# Nanobody edits against a Knr4/Smi1-like protein

The target is a Knr4/Smi1-like domain-containing protein from Bacillales.

Target sequence: MSIELILSSLNKRLGKEKTITIQRENGEIINVTCDWNNPVTDQELKEFSLKTSHILPKDFYAFLKLCNGGKLFSEGMDYFELFNIKEMLNYLNEYDTDINYYKSAYDKSWYMIGYYKGYGDYLFIDSEKVANCEDDYLIYVQVGDIQRLSMNFETWLDRFIVAQGARYWLW

Starting nanobody, numbered sequentially along the chain: QVQLQESGGGLVQAGGSLRLSCAASGSYDDGDLPTWYRQAPGKQREWVATMNYNGKTLYASSVEGRFTLSRDNAKNTVYLQMNSLKPEDTAVYYCNLGDFEVQYWGQGTQVTVSS

Predicted structure:
């Protein structure tokens, strides 16, 4: 499933009003919006490569070329945010500061790409996995728990949209 | 066009050290990230380390603390200092330069670590 097809399918469901009806994990039925940012620029991509040694996987790179992040399944203060590339750089500095308390050998190769507002959970990419051309590079971090997901960004996003924003990887 | 030439490989006893060099010729983009890979017989190519222009480095977990990247911009050369070598470090080491669209590879240099 390509990123283009995933985004096109979601946009059809959103329609003109950019809204869909979903059921949250707690059973609440609500109307939510999904908003995508403009594509990443070449200058922004170069800035990322100049300021970090982290590695973008091919599917996530393809996503950024279509949408430089966005907010998914938004209602009030509850949403999943995929960061734009400048936010990724900013949170990388904050991650280094906060994560220094939990430091391990693998934490240096991780960079944050998203945040689930409301739950307080983070989504990361592991550059070591990406550099080795391994598809299982996603990490989901909750308070007191770190879960390595056995999937790439393309698969994760597709399933996340099908699951209407539910944290299906925890089921 | 960029041409990359690795050197500094050889046979070394476990616990020993080697310094690999990757000399680049031709023109390349400031955004290209010098990277070392290695490949042992019968295995897939494995990432070792990457350095950006500002000297920020990232290392594979298997080599962190033992390997150090450095660069000499005047010589257009990147170095991989390999200390505390183990038999499992035995591989052909490749230098890579480029981005998603264009990548340049050296021919490789053999490193053999005897026990």
């Amino acid at each position: 499933m390509s990123i283009e097809l995933i985004l096109s399918s979601l946009n059809k469901r959103l329609g003109k009003e950019k809204t869909i009806t979903i059921q949250r994990e707690n059973g609440e039925i609500i109307n939510v919006t999904c908003d995508w940012n403009n594509p990443v620029t070449d200058q922004e991509l170069k800035e990322f490569s100049l300021k970090t040694s982290h590695i973008l996987p091919k599917d996530f790179y393809a996503f950024l070329k279509l949408c430089n992040g966005g907010k998914l399944f938004s209602e009030g203060m509850d949403y999943f945010e995929l960061f734009n590339i400048k936010e990724m750089l900013n949170y990388l500095n904050e991650y280094d500061t906060d994560i220094n308390y939990y430091k391990s050998a693998y934490d240096k190769s991780w960079y944050m790409i998203g945040y689930y507002k409301g739950y307080g959970d983070y989504l990361f990419i592991d550059s070591e996995k990406v550099a080795n051309c391994e598809d299982d590079y996603l990490i989901y971090v909750q308070v007191g728990d770190i879960q390595r997901l056995s999937m790439n960004f393309e698969t994760w996003l597709d399933r996340f949209i099908v699951a209407q924003g539910a944290r299906y990887w925890l089921w | 066009q960029v041409q990359l030439q690795e050197s500094g490989g050889g046979l070394v006893q476990a616990g020993g050290s080697l310094r690999l060099s990757c000399a680049a010729s031709g023109s390349y983009d400031d955004g290209d990230l010098p990277t070392w890979y290695r490949q042992a017989p019968g295995k897939q190519r494995e990432w070792v380390a990457t350095m950006n222009y500002n000297g920020k480095t990232l290392y594979a977990s298997s080599v962190e603390g033992r390997f150090t990247l450095s660069r000499d911009n005047a010589k257009n050369t990147v170095y991989l200092q390999m200390n505390s070598l183990k038999p499992e470090d035995t591989a052909v080491y490749y230098c890579n330069l480029g981005d998603f669209e264009v990548q340049y590879w050296g021919q490789g240099t053999q490193v053999t670590v005897s026990s």

Every structure and binding outcome described here was computed, and none was measured.

## CDR1 and CDR2 at the target's helix and loop

Mutant 1 combined G31D, N52D and L58I. In CDR1, Gly31 grazed target Lys46, Ser49 and Leu50. In CDR2, Asn52 hydrogen-bonded to the backbone of target Leu50 and Thr52, and Leu58 lay against target Ser53, His54, Lys108 and Ser109. Computed binding fell sharply, and the starting design was kept. No reliable pose emerged. Aspartate cannot donate hydrogen bonds to backbone carbonyls as asparagine can, which may have mattered, although any of the edits could be responsible.

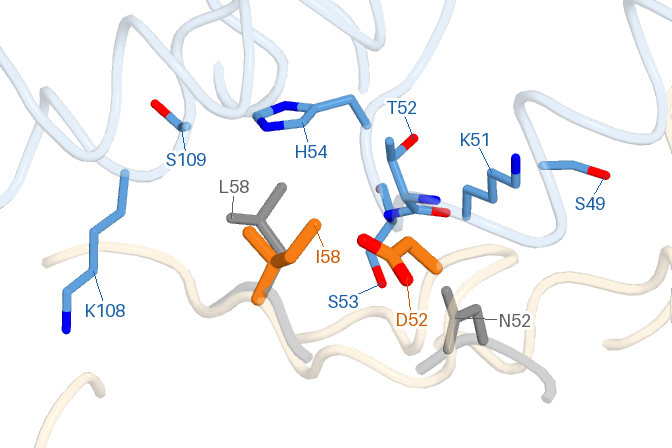
L58I and N52D overlaid on the earlier pose near target Thr52, Ser53 and His54, with old side chains gray, new ones orange and target residues blue. Dashes in these pictures mark polar contacts in a single prediction; some don't hold up in repeat predictions, and the text doesn't count them.

Mutant 2 carried G31T alone, replacing the glycine that skimmed the target's helix. Predicted affinity increased, making this the best design so far. Thr31 packed against target Leu50, and binder Lys56 gained contact with target Thr52. Binder Asp29 lost its salt bridge to target Lys46, and binder Phe100 left target Leu56. Threonine's methyl group may have supplied a useful nonpolar contact with Leu50.

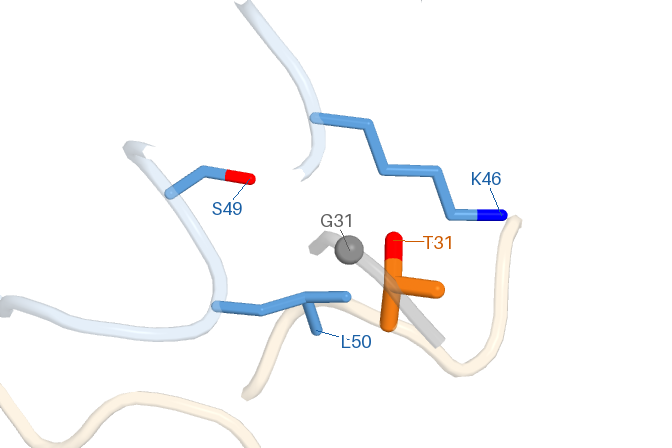
G31T beside target Lys46, Ser49 and Leu50.

Mutant 3 paired T31G with K56I. Thr31 had rested on target Leu50, while Lys56 in CDR2 touched target Thr52 and made a backbone hydrogen bond to target Ser53. The result was a predicted loss, so neither edit was kept. Ile56 preserved those contacts and added target Lys51, but Gly31 had no stable partner. Losing the Leu50 contact may have outweighed anything isoleucine offered in this design.

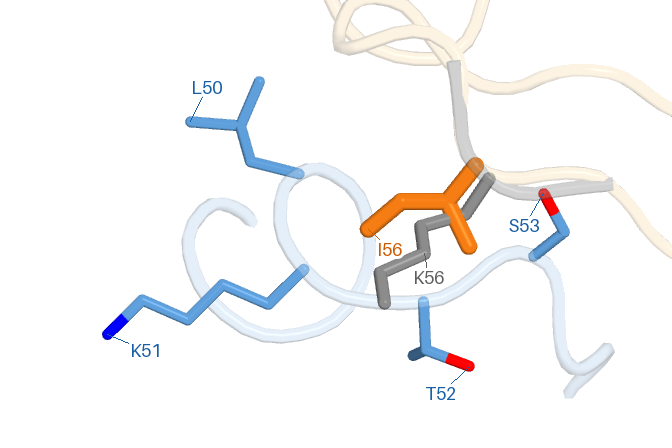
K56I beside target Lys51, Thr52 and Ser53.

Mutant 4 introduced N52Y and L58H. Asn52 had hydrogen-bonded to the backbone of target Ser49, Leu50 and Thr52, and Leu58 had lain against target Ser53, His54 and Ser109. By the model, this mutant was much less likely to bind, and mutant 2 remained the best design so far. The complex could not be placed with confidence. A tyrosine ring probably could not reproduce the compact amide's hydrogen bonds, though the histidine may also have contributed.

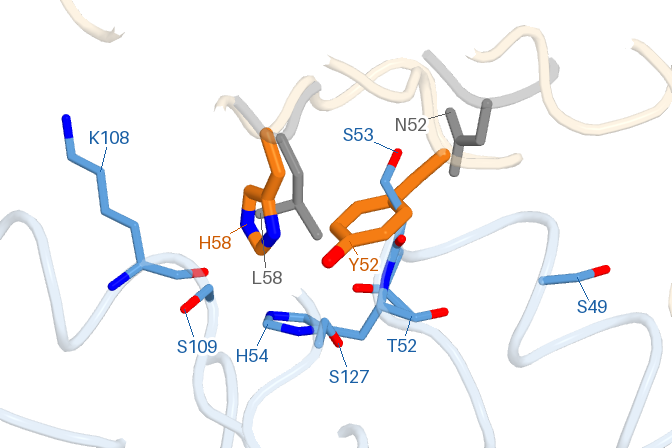
N52Y and L58H overlaid on the earlier pose near target Thr52, Ser53 and His54.

## CDR3 near target Tyr61, with the neighboring loops

Mutant 5 made the single edit F100N in CDR3, where Phe100 had packed against target Pro57, Lys58 and Tyr61. A large predicted loss followed, and the edit was dropped. No dependable pose was found, suggesting that this design relied on the ring's packing.

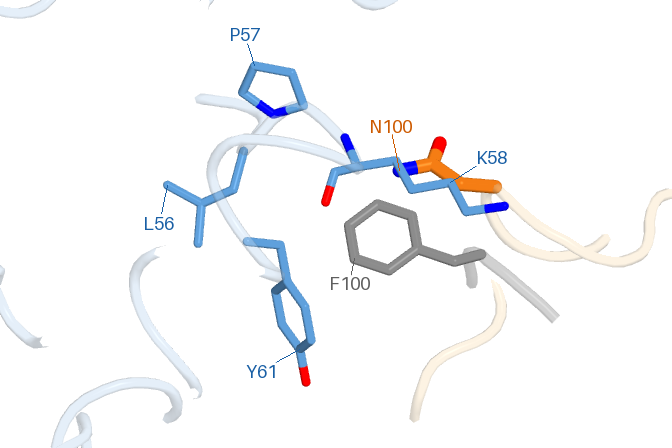
F100N beside target Leu56, Pro57, Lys58 and Tyr61.

Mutant 6 combined F100N with D29S and P34L in CDR1. Neither Asp29 nor Pro34 had a lasting target contact, while Phe100 lay on the patch around target Tyr61. Computed binding went up greatly, and this became the best design so far.

Asn100 hydrogen-bonded to the backbone of target Leu56 and packed on Tyr61. Binder Glu101 gained a hydrogen bond to Tyr61, binder Asp30 formed a salt bridge with target Lys46, and binder Thr31 reached target Ser49. Binder Lys56 lost target Thr52. Ser29 and Leu34 made no stable contacts, so one or both may have acted indirectly, perhaps by reshaping CDR1 so that the binder sat in a way that suited Asn100.

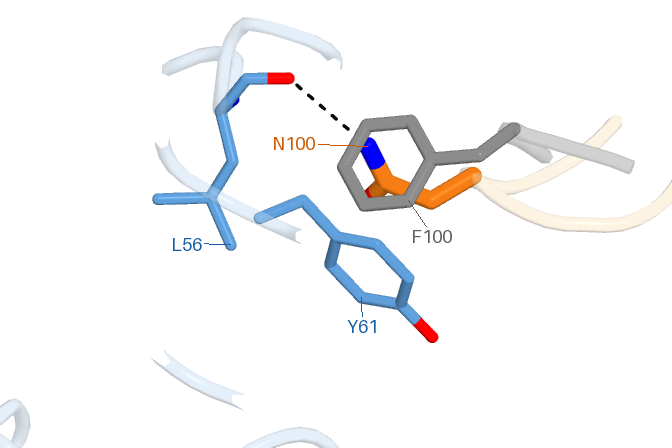
F100N near target Leu56 and Tyr61, with the old binder overlaid on the new pose.

Mutant 7 applied T31G and K56I to this new background, in which Thr31 touched target Lys46 and Ser49, and Lys56 touched target Lys51. The model gave a predicted gain, and both edits were carried forward. Gly31 made a backbone hydrogen bond to target Ser49. Ile56 packed against target Lys51 and Thr52, with a backbone hydrogen bond to Ser53. Glycine may have let CDR1 approach the helix, and isoleucine removed a positive charge beside Lys51. The same pair had lowered computed binding in mutant 3, so its value depended on the surrounding sequence.

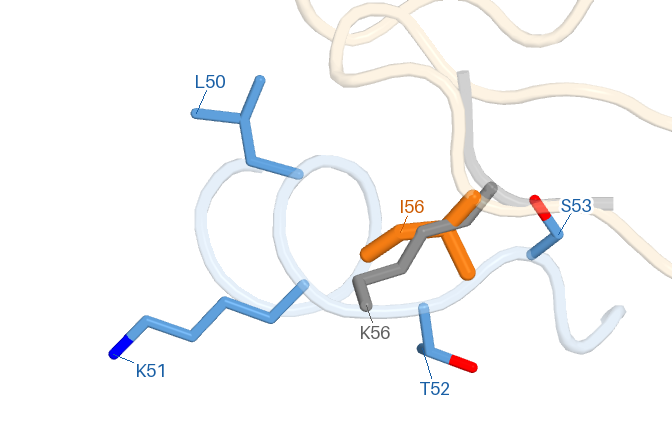
K56I beside target Leu50, Lys51, Thr52 and Ser53.

Mutant 8 carried G31L and N100D. Gly31 had bonded to target Ser49, and Asn100 had engaged the target's Leu56 backbone and Tyr61. Predicted affinity decreased steeply, leaving mutant 7 as the best design so far. No credible pose was obtained. Leucine may have crowded the helix, or aspartate may have been unable to replace the amide's hydrogen bond.

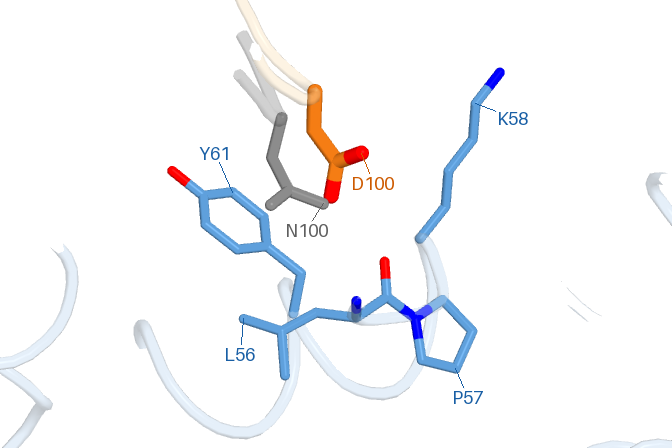
N100D overlaid on the earlier pose near target Leu56 and Tyr61.

## The surface from target Lys46 to His54

Mutant 9 used I56V to shorten the side chain lying on target Lys51 and Thr52. Computed binding was essentially unchanged, and isoleucine was retained. Val56 lost Lys51 but kept the Thr52 packing and the backbone hydrogen bond to Ser53, so the reach to Lys51 appeared dispensable.

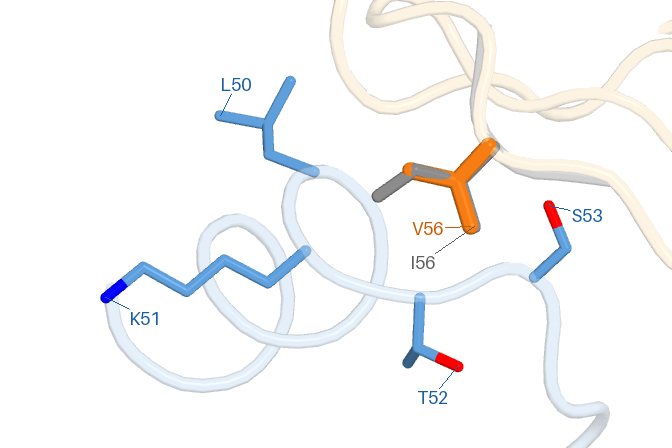
I56V beside target Lys51, Thr52 and Ser53.

Mutant 10 joined D30Q with G31K. Asp30 had formed the salt bridge with target Lys46 and touched target Leu50, and Gly31 had bonded to target Ser49. This mutant was far less likely to bind, by the model, and was discarded. Its pose was uncertain. Together the edits removed a negative charge and added a positive one near Lys46, plausibly turning attraction into repulsion.

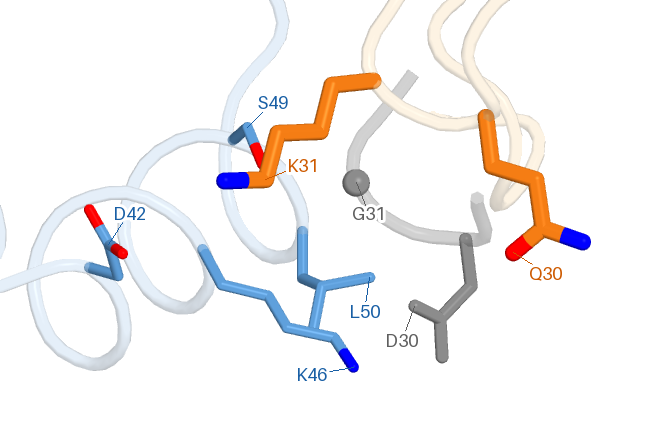
D30Q and G31K near target Asp42, Lys46, Ser49 and Leu50.

Mutant 11 contained Y53H and L58P, both in CDR2. Tyr53 had covered target Leu50, and Leu58 had rested on target Ser53 and His54. Computed binding went down markedly, and neither edit was adopted. The model did not settle on a pose. Proline could have distorted the binder's strand, while histidine would offer Leu50 a smaller, more polar ring.

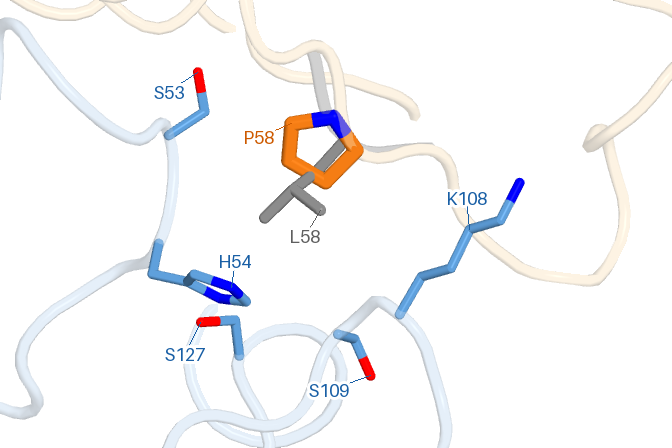
L58P overlaid on the earlier pose near target Ser53 and His54.

Mutant 12 brought together N52L and L58R. Asn52 had bonded to the backbone of target Ser49, Leu50 and Thr52, with Leu58 against target Ser53 and His54. The predicted loss was large, so mutant 7 stood. There was no trustworthy pose to inspect. Leucine's side chain cannot form hydrogen bonds, and arginine would bring positive charge near target Lys108; either could explain the result.

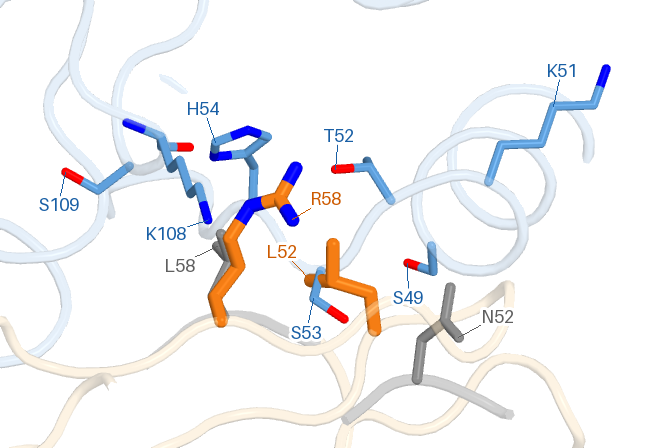
N52L and L58R overlaid on the earlier pose near target Thr52, Ser53, His54 and Lys108.

## Contacts around target Ser53 and Tyr61

Mutant 13 comprised S29N, L58I and N100S. Ser29 had only brushed target Lys46, Leu58 had packed on target Ser53 and His54, and Asn100 had engaged target Leu56 and Tyr61. Predicted affinity decreased substantially, and the edits were set aside. Ile58 kept leucine's contacts, but neither Asn29 nor Ser100 held the target, and binder Glu101 stopped packing on Tyr61. The weakened CDR3 contact was the likeliest cause, with serine perhaps too short to reach its partners.

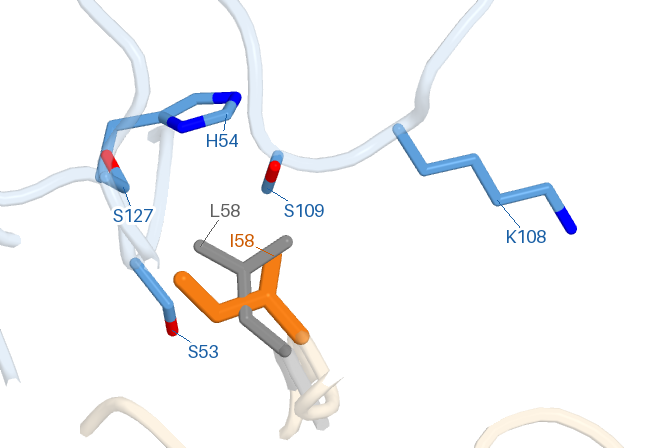
L58I near target Ser53, His54, Lys108 and Ser109.

Mutant 14 combined L58S and N100L, changing the leucine on target Ser53 and His54 and the asparagine on target Leu56 and Tyr61. Computed binding went down, and mutant 7 was kept. Ser58 hydrogen-bonded to Ser53 but gave up leucine's packing, while Leu100 packed on Leu56 and Tyr61 without the hydrogen bond. Binder Asn52 and Ile56 also lost their backbone bonds to Ser53. The new contacts apparently did not compensate.

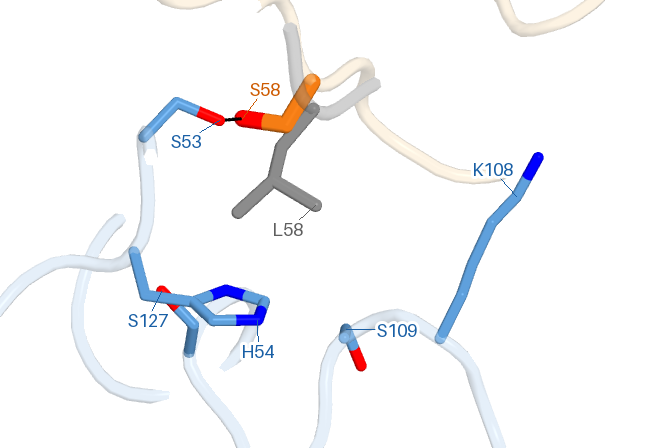
L58S near target Ser53, His54, Lys108 and Ser109.

Mutant 15 made the edit T50N in CDR2, where Thr50 had touched target Ser53. Predicted affinity stayed about level, and threonine was kept. Asn50 hydrogen-bonded to both the backbone and side chain of Ser53, and binder Leu33 also reached that residue. However, binder Asn52 and Ile56 lost their backbone bonds to it, suggesting an even exchange.

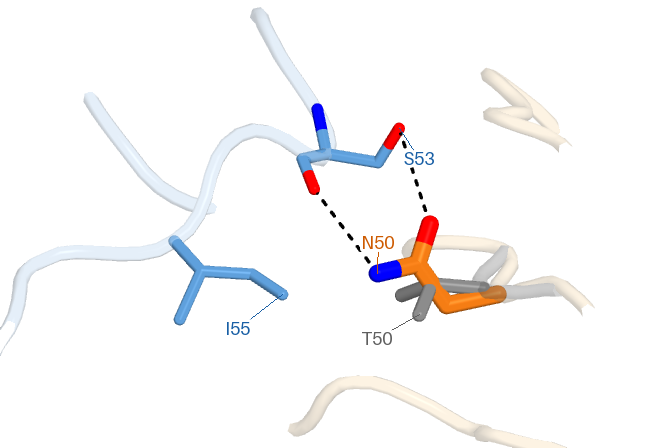
T50N beside target Ser53 and Ile55.

Mutant 16 carried T57I, at a CDR2 residue that only grazed target Ser53. There was no clear predicted gain or loss, and the edit was not retained. Ile57 made similarly marginal contact, consistent with a position at the edge of the interface.

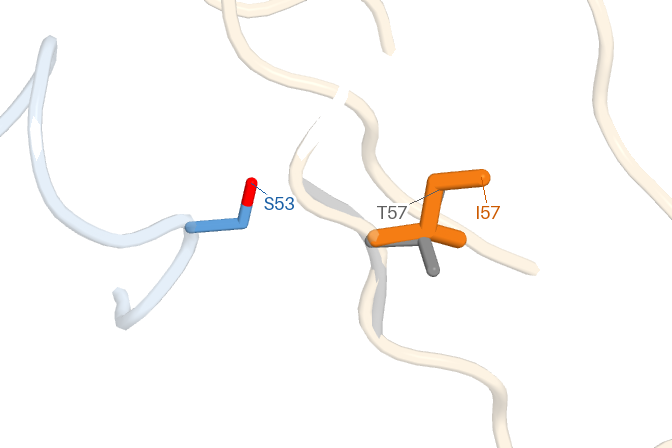
T57I beside target Ser53.

## The resulting interface

Mutant 7 was the best design overall, differing from the start by D29S, P34L, K56I and F100N. Its computed binding was far higher, and its interface was modelled with confidence.

Final sequence: QVQLQESGGGLVQAGGSLRLSCAASGSYSDGDLLTWYRQAPGKQREWVATMNYNGITLYASSVEGRFTLSRDNAKNTVYLQMNSLKPEDTAVYYCNLGDNEVQYWGQGTQVTVSS

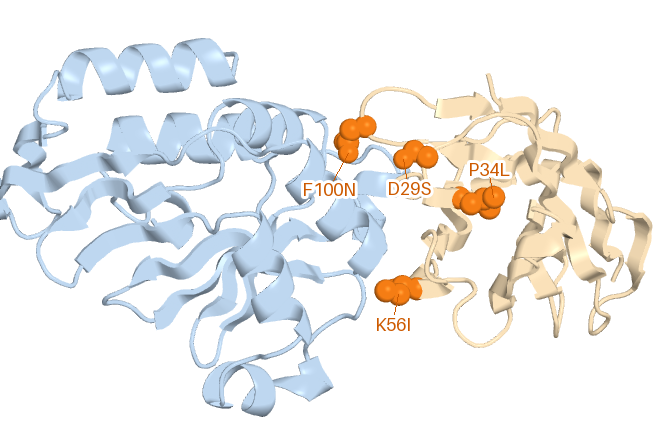
The final complex, with the target pale blue, the binder pale orange and side chains that differ from the start shown as orange spheres.

The predictions favored a binder that engaged the backbone where the target's helix runs into the loop at Thr52 and Ser53. Binder Asn52 and Asn54 supplied amides for this, flanked by packing from Tyr53, Leu58 and an isoleucine or valine at position 56. In CDR1, the favored arrangement placed acidic Asp30 against target Lys46 and a small residue at position 31. In CDR3, Asn100 and Glu101 held the target's Leu56 backbone and Tyr61, but asparagine was favored only alongside the Ser29 and Leu34 pair.

The framework also contributed, although it was never edited. Binder Trp47 packed on target Glu128 and Ala131, binder Ser61 hydrogen-bonded to Glu128, and binder Glu64 paired with target Lys108.

The predictions disfavored replacing binder Asn52 or Leu58, putting bulky or charged residues at position 31, and exchanging Asn100 for aspartate, serine or leucine. Each of these edits came with others, so their individual costs remained uncertain.